Student: The target is a LytTR family DNA-binding domain-containing protein from Pediococcus pentosaceus: MRVEIDPNIKEGEVIIRAPEFTKNITEIQELIKRQNATQKVMTFYSGSTEFYLEVGDILFFETEDRQVRAHTENQLYTTHQRLYELEENLPIEFIRISKSCIVNVNKILALTKSCRTA

The starting binder is a nanobody: EVQLQASGGGLVQAGGSLRLSCAASGSIDEIVMMAWYRQSPGKERELVAKSSYDAKHYADSVKGRFTISNDAAKNTVDLQMNSLKPEDTAVYYCNAIYLQDGGEIWLIGEVWGQGTQVTVSS

In silico complex, binder last:
């Protein structure tokens, strides 16, 4: 197994070289995709303090008073991104369910009805 | 209990068209996302088209040829497939994310259909 560290790249990559495509390669690809989604890090704010969070820890995003808030189990953060930008950049488990809310369906089985405004 | 019923698959010649339909039934207050995935033998299931709250998304391999449309009144999503190619041969699965009334909360659910075979011959 060969591992190369390059500080000049923005995201890590995994290269699988094989003479043919097999079920074992498919299982490896699925595991890697789950790890990358869980380990994606984005910038958030609490007051004037900047935080770098793994997006997999976020339960949902909501918009209130022209501010996008990111909710975790322990704390509320803000982001400078709009919901439509987040929708394009977030992993597939984040589903936009309304004009004001994006939910991580891997973390949440229920949400308050305030998240869904008519 | 929520279920998805997919239909419309079959055998078609290259360059032909098919229309897939997926209907949701059961205790659903709102569908917030419906999607079509496909899976060929030996490959991962891949997203083909997704219709969510305010947007539609397509895989690059089907853009311009496939169109997703939904009817909220009937809780259905269709996939119109034009200019079909042999590489479009796969089992097509529909998928939905939905809300159920839980009193003061919404309950979020996910459901998959059983799949419908599409075979495109050269």
């Amino acid at each position: 197994m060969r591992v190369e560290i390059d500080p000049n790249i923005k995201e890590g990559e995994v290269i699988i070289r094989a003479p043919e495509f097999t079920k074992n390669i498919t299982e490896i690809q699925e595991l890697i995709k789950r790890q990358n989604a869980t380990q994606k890090v984005m910038t958030f704010y609490s007051g004037s303090t900047e935080f770098y969070l793994e997006v997999g820890d976020i339960l949902f995003f909501e918009t209130e008073d022209r501010q996008v808030r990111a909710h975790t189990e322990n704390q509320l953060y803000t982001t400078h991104q709009r919901l439509y930008e987040l929708e394009e950049n977030l992993p597939i488990e984040f589903i936009r369910i309304s004009k004001s809310c994006i939910v991580n369906v891997n973390k949440i089985l229920a949400l308050t009805k305030s998240c869904r405004t008519a | 209990e929520v279920q998805l019923q997919a239909s419309g698959g079959g055998l078609v010649q290259a360059g032909g068209s098919l229309r897939l339909s997926c209907a949701a039934s059961g205790s659903i207050d709102e569908i917030v996302m419906m999607a079509w995935y496909r899976q060929s033998p030996g490959k991962e299931r891949e997203l083909v088209a997704k219709s969510s709250y305010d947007a539609k998304h397509y895989a690059d391999s089907v853009k311009g040829r496939f169109t997703i449309s939904n009817d909220a009144a009937k809780n259905t999503v269709d996939l119109q497939m034009n200019s079909l190619k042999p590489e479009d041969t796969a089992v097509y699965y529909c998928n939905a994310i939905y809300l159920q009334d839980g009193g003061e909360i919404w309950l979020i659910g996910e459901v998959w259909g059983q799949g419908t075979q599409v075979t495109v011959s050269s």

Where do they meet?

Tutor: The site centres on target strand residues Phe94 to Ser98, Val103 and Ala110 to Thr112, with nearby loops and the helical Glu87 and Glu88. The nanobody's CDR1 loop covers target Ile95 and Ile97, CDR2 reaches target Glu87 and Lys99, and CDR3 pairs backbones with target Leu109 and Leu111. Numbering is sequential along each chain, with no antibody scheme. All structures and binding effects here are computed, not measured.

Student: What does Lys50→Arg do in CDR2?

Tutor: It is predicted to leave binding about the same. Lysine has no stable partner, whereas arginine hydrogen-bonds to the backbone of target Ile92 and rests against Ile95. Binder Ser52 loses its bond to target Glu87, perhaps cancelling the gain. The start remains the running best.

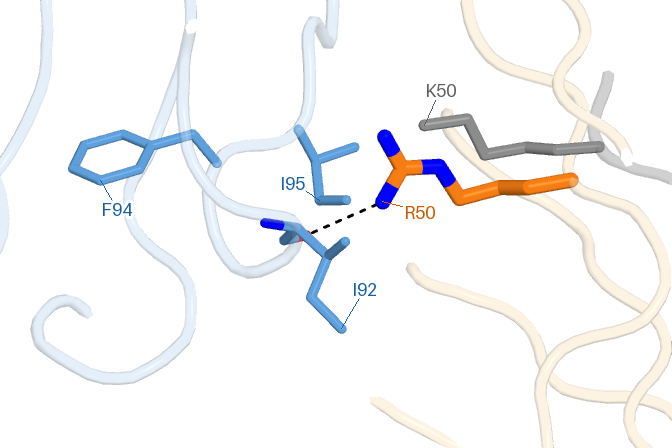
Lys50→Arg beside target Ile92, Phe94 and Ile95, with the old side chain gray, the new orange and the target blue. The close-ups each come from a single predicted structure, whose polar contacts are dashed; the description keeps to bonds found in a majority of the models.

Student: What about Glu30→Gln in CDR1, with Ile97→Pro, Gly103→Lys and Ile105→Thr in CDR3?

Tutor: This variant is predicted to weaken binding and is dropped. The old residues contact target Arg116, Ile95 (marginally), Lys113 and Leu111, respectively. The variant cannot be placed reliably on the target, so its contacts are unknown and no single substitution can be blamed.

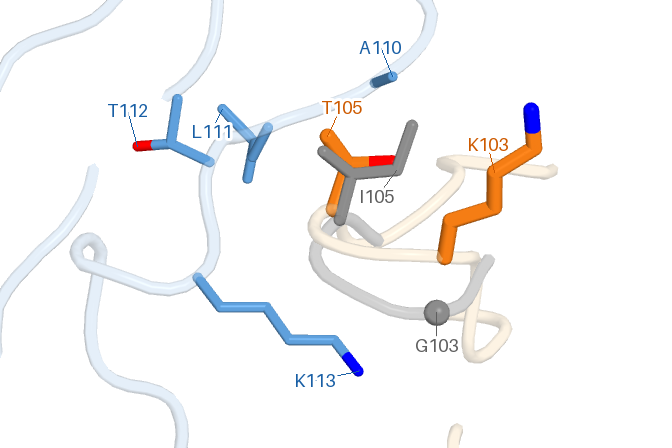
Ile105→Thr and Gly103→Lys beside target Ala110 to Lys113.

Student: And Ile97→Phe alone?

Tutor: It is predicted to strengthen binding and joins the running best. Isoleucine only grazes target Ile95, while the larger ring lies against both Ile95 and Val105, probably covering this hydrophobic patch more fully. Binder Glu104 also gains a backbone hydrogen bond with target Lys113.

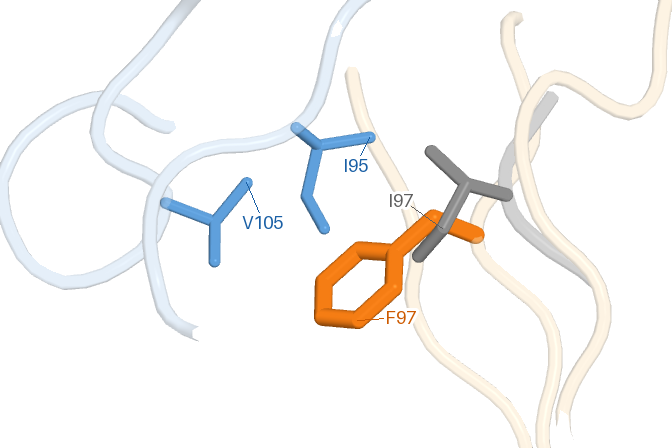
Ile97→Phe with target Ile95 and Val105.

Student: How does Ile105→Leu fare?

Tutor: Predicted binding hardly changes, so isoleucine stays. Leucine keeps the contact with target Leu111 and adds Ala110 and Thr112, but binder Glu104 loses its backbone bond. Touching more residues need not improve a design.

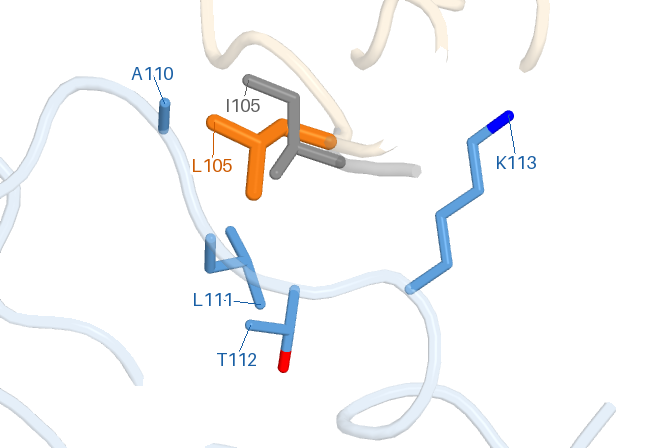
Ile105→Leu alongside target Ala110 to Lys113.

Student: What happens with Tyr53→Ile and Asp54→Asn in CDR2, plus Leu99→Phe and Trp106→Arg in CDR3?

Tutor: Together they are predicted to weaken binding, and none is kept. Position 53 gives up target Arg96 and Lys99, which binder Asn54 now touches. Position 99 shifts from target Arg116 to Ile97, and position 106 also leaves Arg116. Salt bridges to target Lys113 and Arg116 disappear. An added arginine may suit this positively charged stretch poorly, though its effect is not isolated.

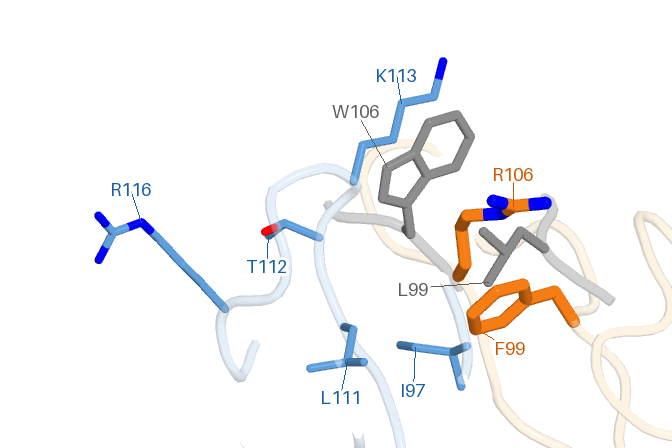
Trp106→Arg and Leu99→Phe with target Ile97, Leu111, Lys113 and Arg116.

Student: What of Lys50→Arg paired with Asp54→Gln?

Tutor: The pair is predicted to strengthen binding, giving a new running best. Where lysine merely brushes target Phe94, arginine hydrogen-bonds to the backbones of Ile92 and Phe94; its broad tip can donate to several carbonyls. Position 54 remains marginal. Binder Val32 and Ala55 gain contacts with target Ile95 and Glu87, respectively, while contacts with target Arg116 are lost. Arginine alone made no difference on the starting design, so the credit belongs to the pair.

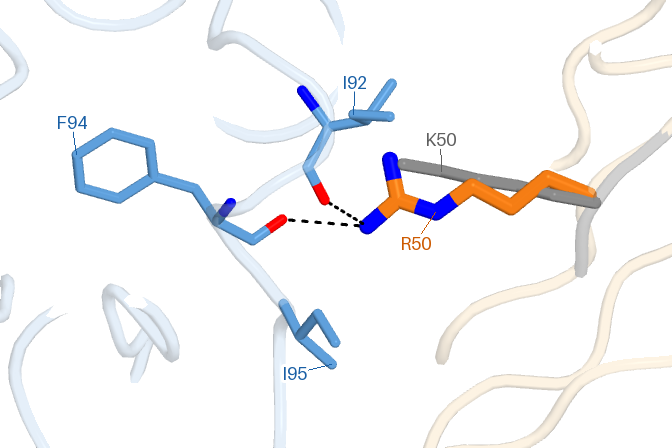
Lys50→Arg near target Ile92, Phe94 and Ile95, with the old binder laid onto the new pose.

Student: And Trp106→Tyr with Glu110→Asp, both in CDR3?

Tutor: They are predicted to weaken binding greatly and are discarded. Tyrosine keeps the backbone bond to target Leu111 and the contact with Lys113, even adding Arg116, and neither acid at 110 has a steady partner. Binder Val32 leaves target Ile95 and binder Glu104 loses its backbone bond, but the contacts do not readily explain so large a drop.

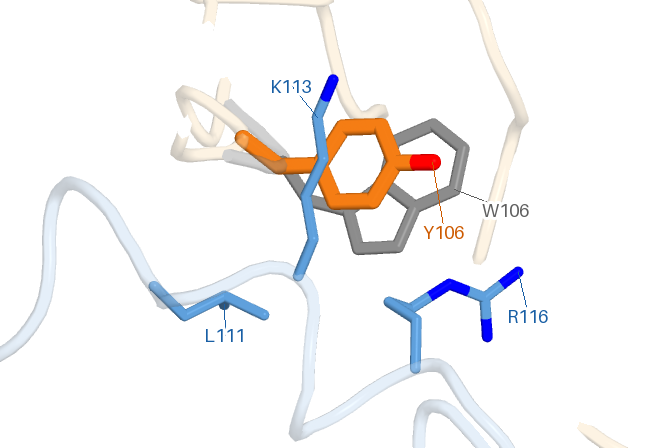
Trp106→Tyr with target Leu111, Lys113 and Arg116.

Student: What do Tyr53→Leu and Glu104→Asp do?

Tutor: This variant is predicted to weaken binding, so the running best stands. Tyrosine spans target Glu87, Arg96, Ser98 and Lys99, while leucine reaches only Ser98. A broad ring with a polar tip plausibly suits that polar surface better. However, position 104 also loses its backbone bond to target Lys113, so either substitution could be responsible.

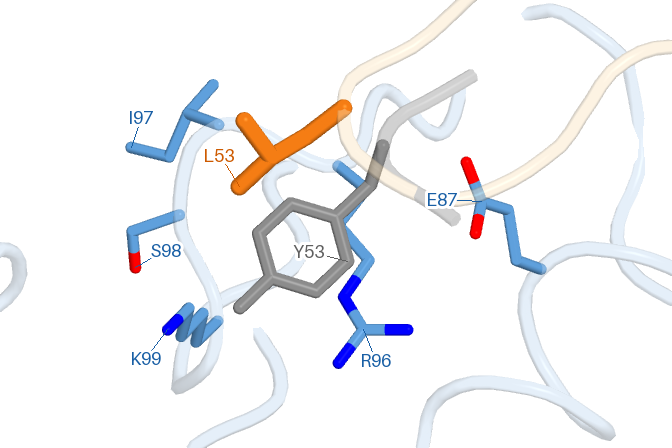
Tyr53→Leu beside target Glu87 and Arg96 to Lys99.

Student: What about reversing a CDR1 charge with Glu30→Lys?

Tutor: Binding is predicted to stay much the same, and the variant is set aside. Glutamate has no steady partner in the running best, whereas lysine bonds to the backbones of target Ile97 and Thr117. Those bonds may only repay the cost of displacing water.

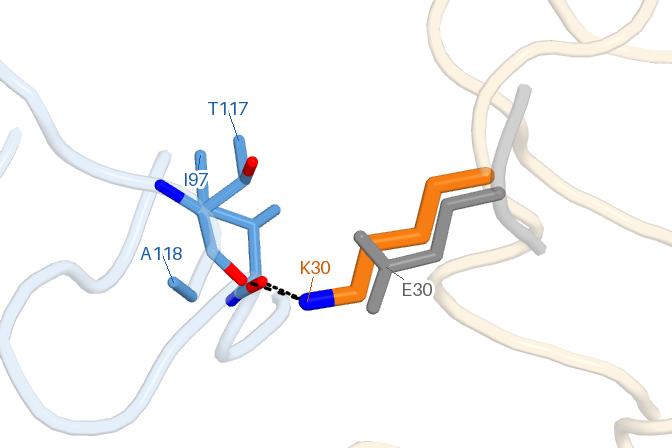
Glu30→Lys near target Ile97, Thr117 and Ala118, with the old binder laid onto the new pose.

Student: And Arg50→Lys, Gln54→Asp, Glu104→Asp and Ile105→Val together?

Tutor: The combination is predicted to weaken binding and is not kept. Position 50 loses its bonds to target Ile92 and Phe94, and position 104 its bond to Lys113. Binder Asp54 finds no stable partner, and valine trades target Thr112 for Ala110. The lost hydrogen bonds are a plausible cause.

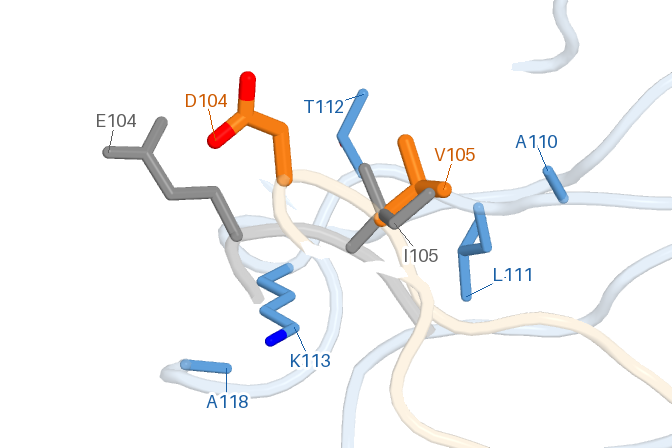
Ile105→Val and Glu104→Asp with target Ala110 to Lys113 and Ala118.

Student: How does Ser52→Gly in CDR2 turn out?

Tutor: It is predicted to strengthen binding and is carried forward. Both residues only skim the target, but their neighbours gain hydrogen bonds: binder Tyr53 to target Glu87 and the Lys99 backbone, and binder Gln54 to target Arg96. Glycine's small size and backbone freedom may let the loop settle more closely.

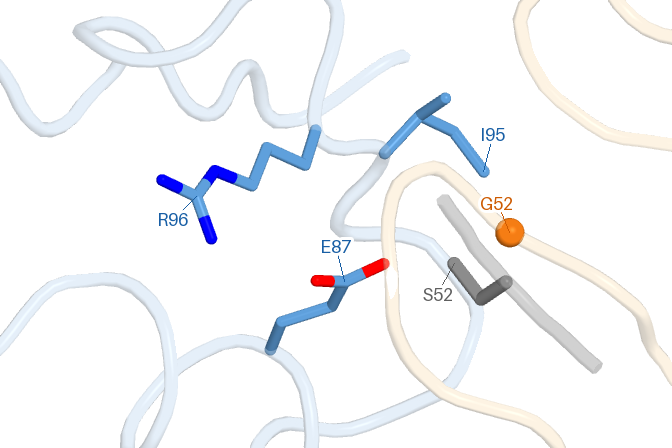
Ser52→Gly near target Glu87, Ile95 and Arg96.

Student: What about Phe97→Leu with Leu107→Val in CDR3?

Tutor: These are predicted to weaken binding sharply, so both are dropped. Leucine at 97 keeps target Ile95 but loses Val105, suggesting that hydrophobicity without reach is insufficient. Position 107 stays at the fringe of target Leu109 and Ala110, yet it could contribute, since its binder neighbours Ile105 and Ile108 lose target Thr112 and Val103, respectively.

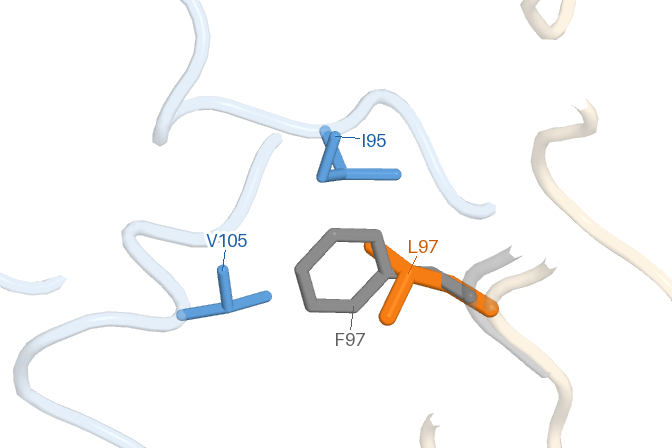
Phe97→Leu with target Ile95 and Val105.

Student: And Arg50→Lys with Phe97→Ile?

Tutor: This pair is predicted to weaken binding by a wide margin and is rejected. Lysine lacks arginine's bonds to the backbones of target Ile92 and Phe94, and isoleucine misses target Val105. Two neighbouring anchors appear to loosen at once.

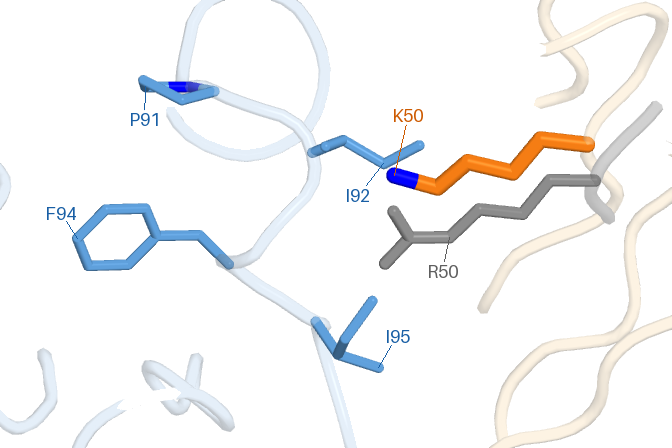
Arg50→Lys beside target Pro91, Ile92, Phe94 and Ile95.

Student: What does Leu107→Pro do by itself?

Tutor: Proline is predicted to weaken binding, so leucine stays. Either residue only brushes target Leu109 and Ala110, but binder Ile105 loses target Thr112. Position 107 lies between two residues that pair with the target backbone, and proline's constrained ring may distort that segment.

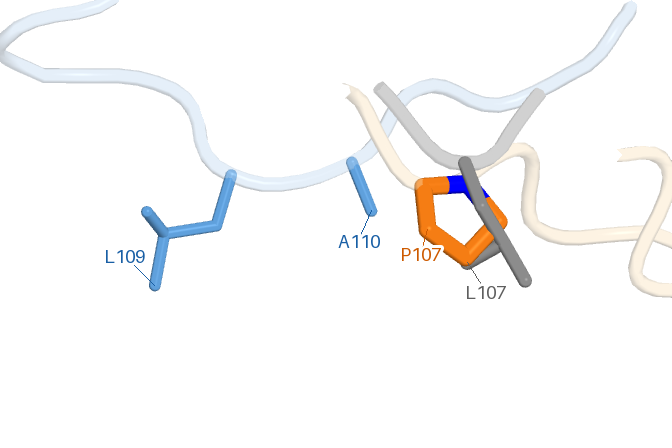
Leu107→Pro near target Leu109 and Ala110.

Student: What comes of Glu30→Lys, Gln54→Asp, Glu104→Asp and Gly109→Leu?

Tutor: The set is predicted to strengthen binding and becomes the running best. Binder Asp54 turns a hydrogen bond with target Arg96 into a salt bridge, despite lying near the like-charged Glu87. Binder His57 gains a bond to the backbone of target Glu87, and binder Asp104 here retains the backbone bond to target Lys113. Positions 30 and 109 have no steady contacts before or after. The salt bridge may help, but no variant isolates it.

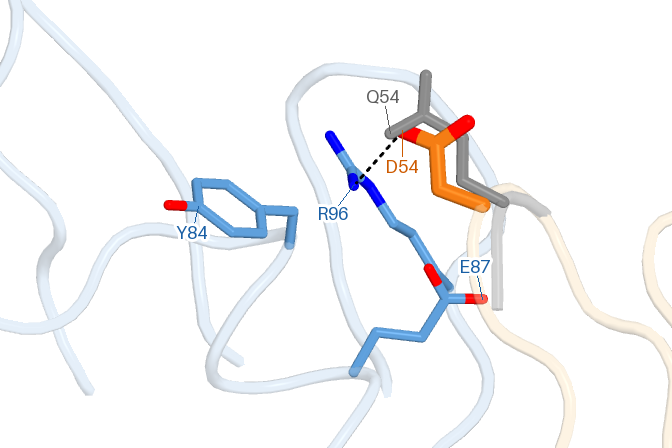
Gln54→Asp with target Tyr84, Glu87 and Arg96.

Student: And Phe97→Ile alone on that design?

Tutor: It is predicted to weaken binding, so phenylalanine stays. Isoleucine holds target Ile95 but loses Val105, with no other contact changing. That supports the inference that the ring helps by spanning both.

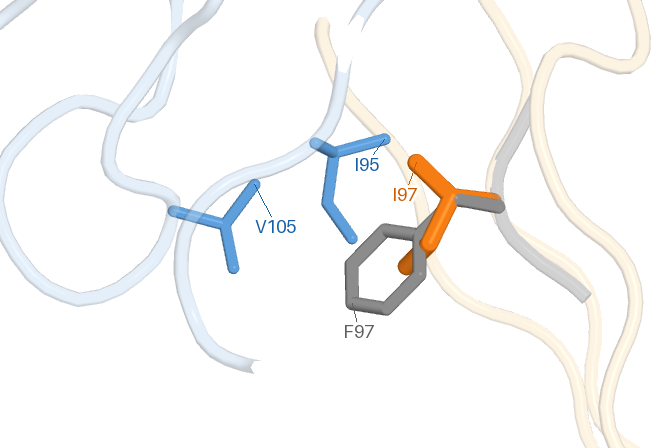
Phe97→Ile with target Ile95 and Val105.

Student: Which design is best overall?

Tutor: The one carrying Glu30→Lys, Lys50→Arg, Ser52→Gly, Ile97→Phe, Glu104→Asp and Gly109→Leu, with position 54 back at aspartate. Its interface is confidently modelled, and it is predicted to bind far more strongly than the start: EVQLQASGGGLVQAGGSLRLSCAASGSIDKIVMMAWYRQSPGKERELVARSGYDAKHYADSVKGRFTISNDAAKNTVDLQMNSLKPEDTAVYYCNAFYLQDGGDIWLILEVWGQGTQVTVSS

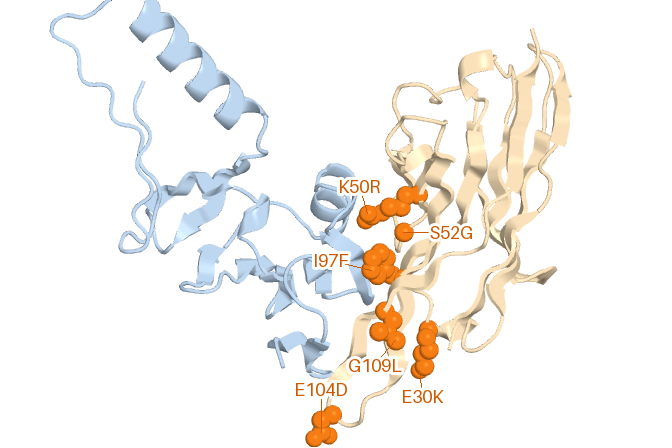
The final complex, with the target pale blue, the binder pale orange and side chains that differ from the start as orange spheres.

Student: What does this target want from a binder?

Tutor: The predictions favor hydrophobic cover for target Ile95, Ile97 and Val105, supplied by an aromatic ring at binder 97 together with Val32, Met33 and Leu99. In CDR2, they favor arginine at 50 for bonding to the target backbone, glycine at 52 and tyrosine at 53. Aspartate at 54 can pair with target Arg96, though that bridge appears only in designs with Gly52.

In CDR3, they favor preserving the backbone pairing of binder 104, Trp106 and Ile108 with target Lys113, Leu111 and Leu109, along with an aliphatic side chain at 105 and an acid at 101 facing target Lys113. They disfavor smaller aliphatic residues at 97 and proline at 107. Replacing binder Arg50, Tyr53 or Trp106 also looks risky, although that evidence comes only from combined substitutions.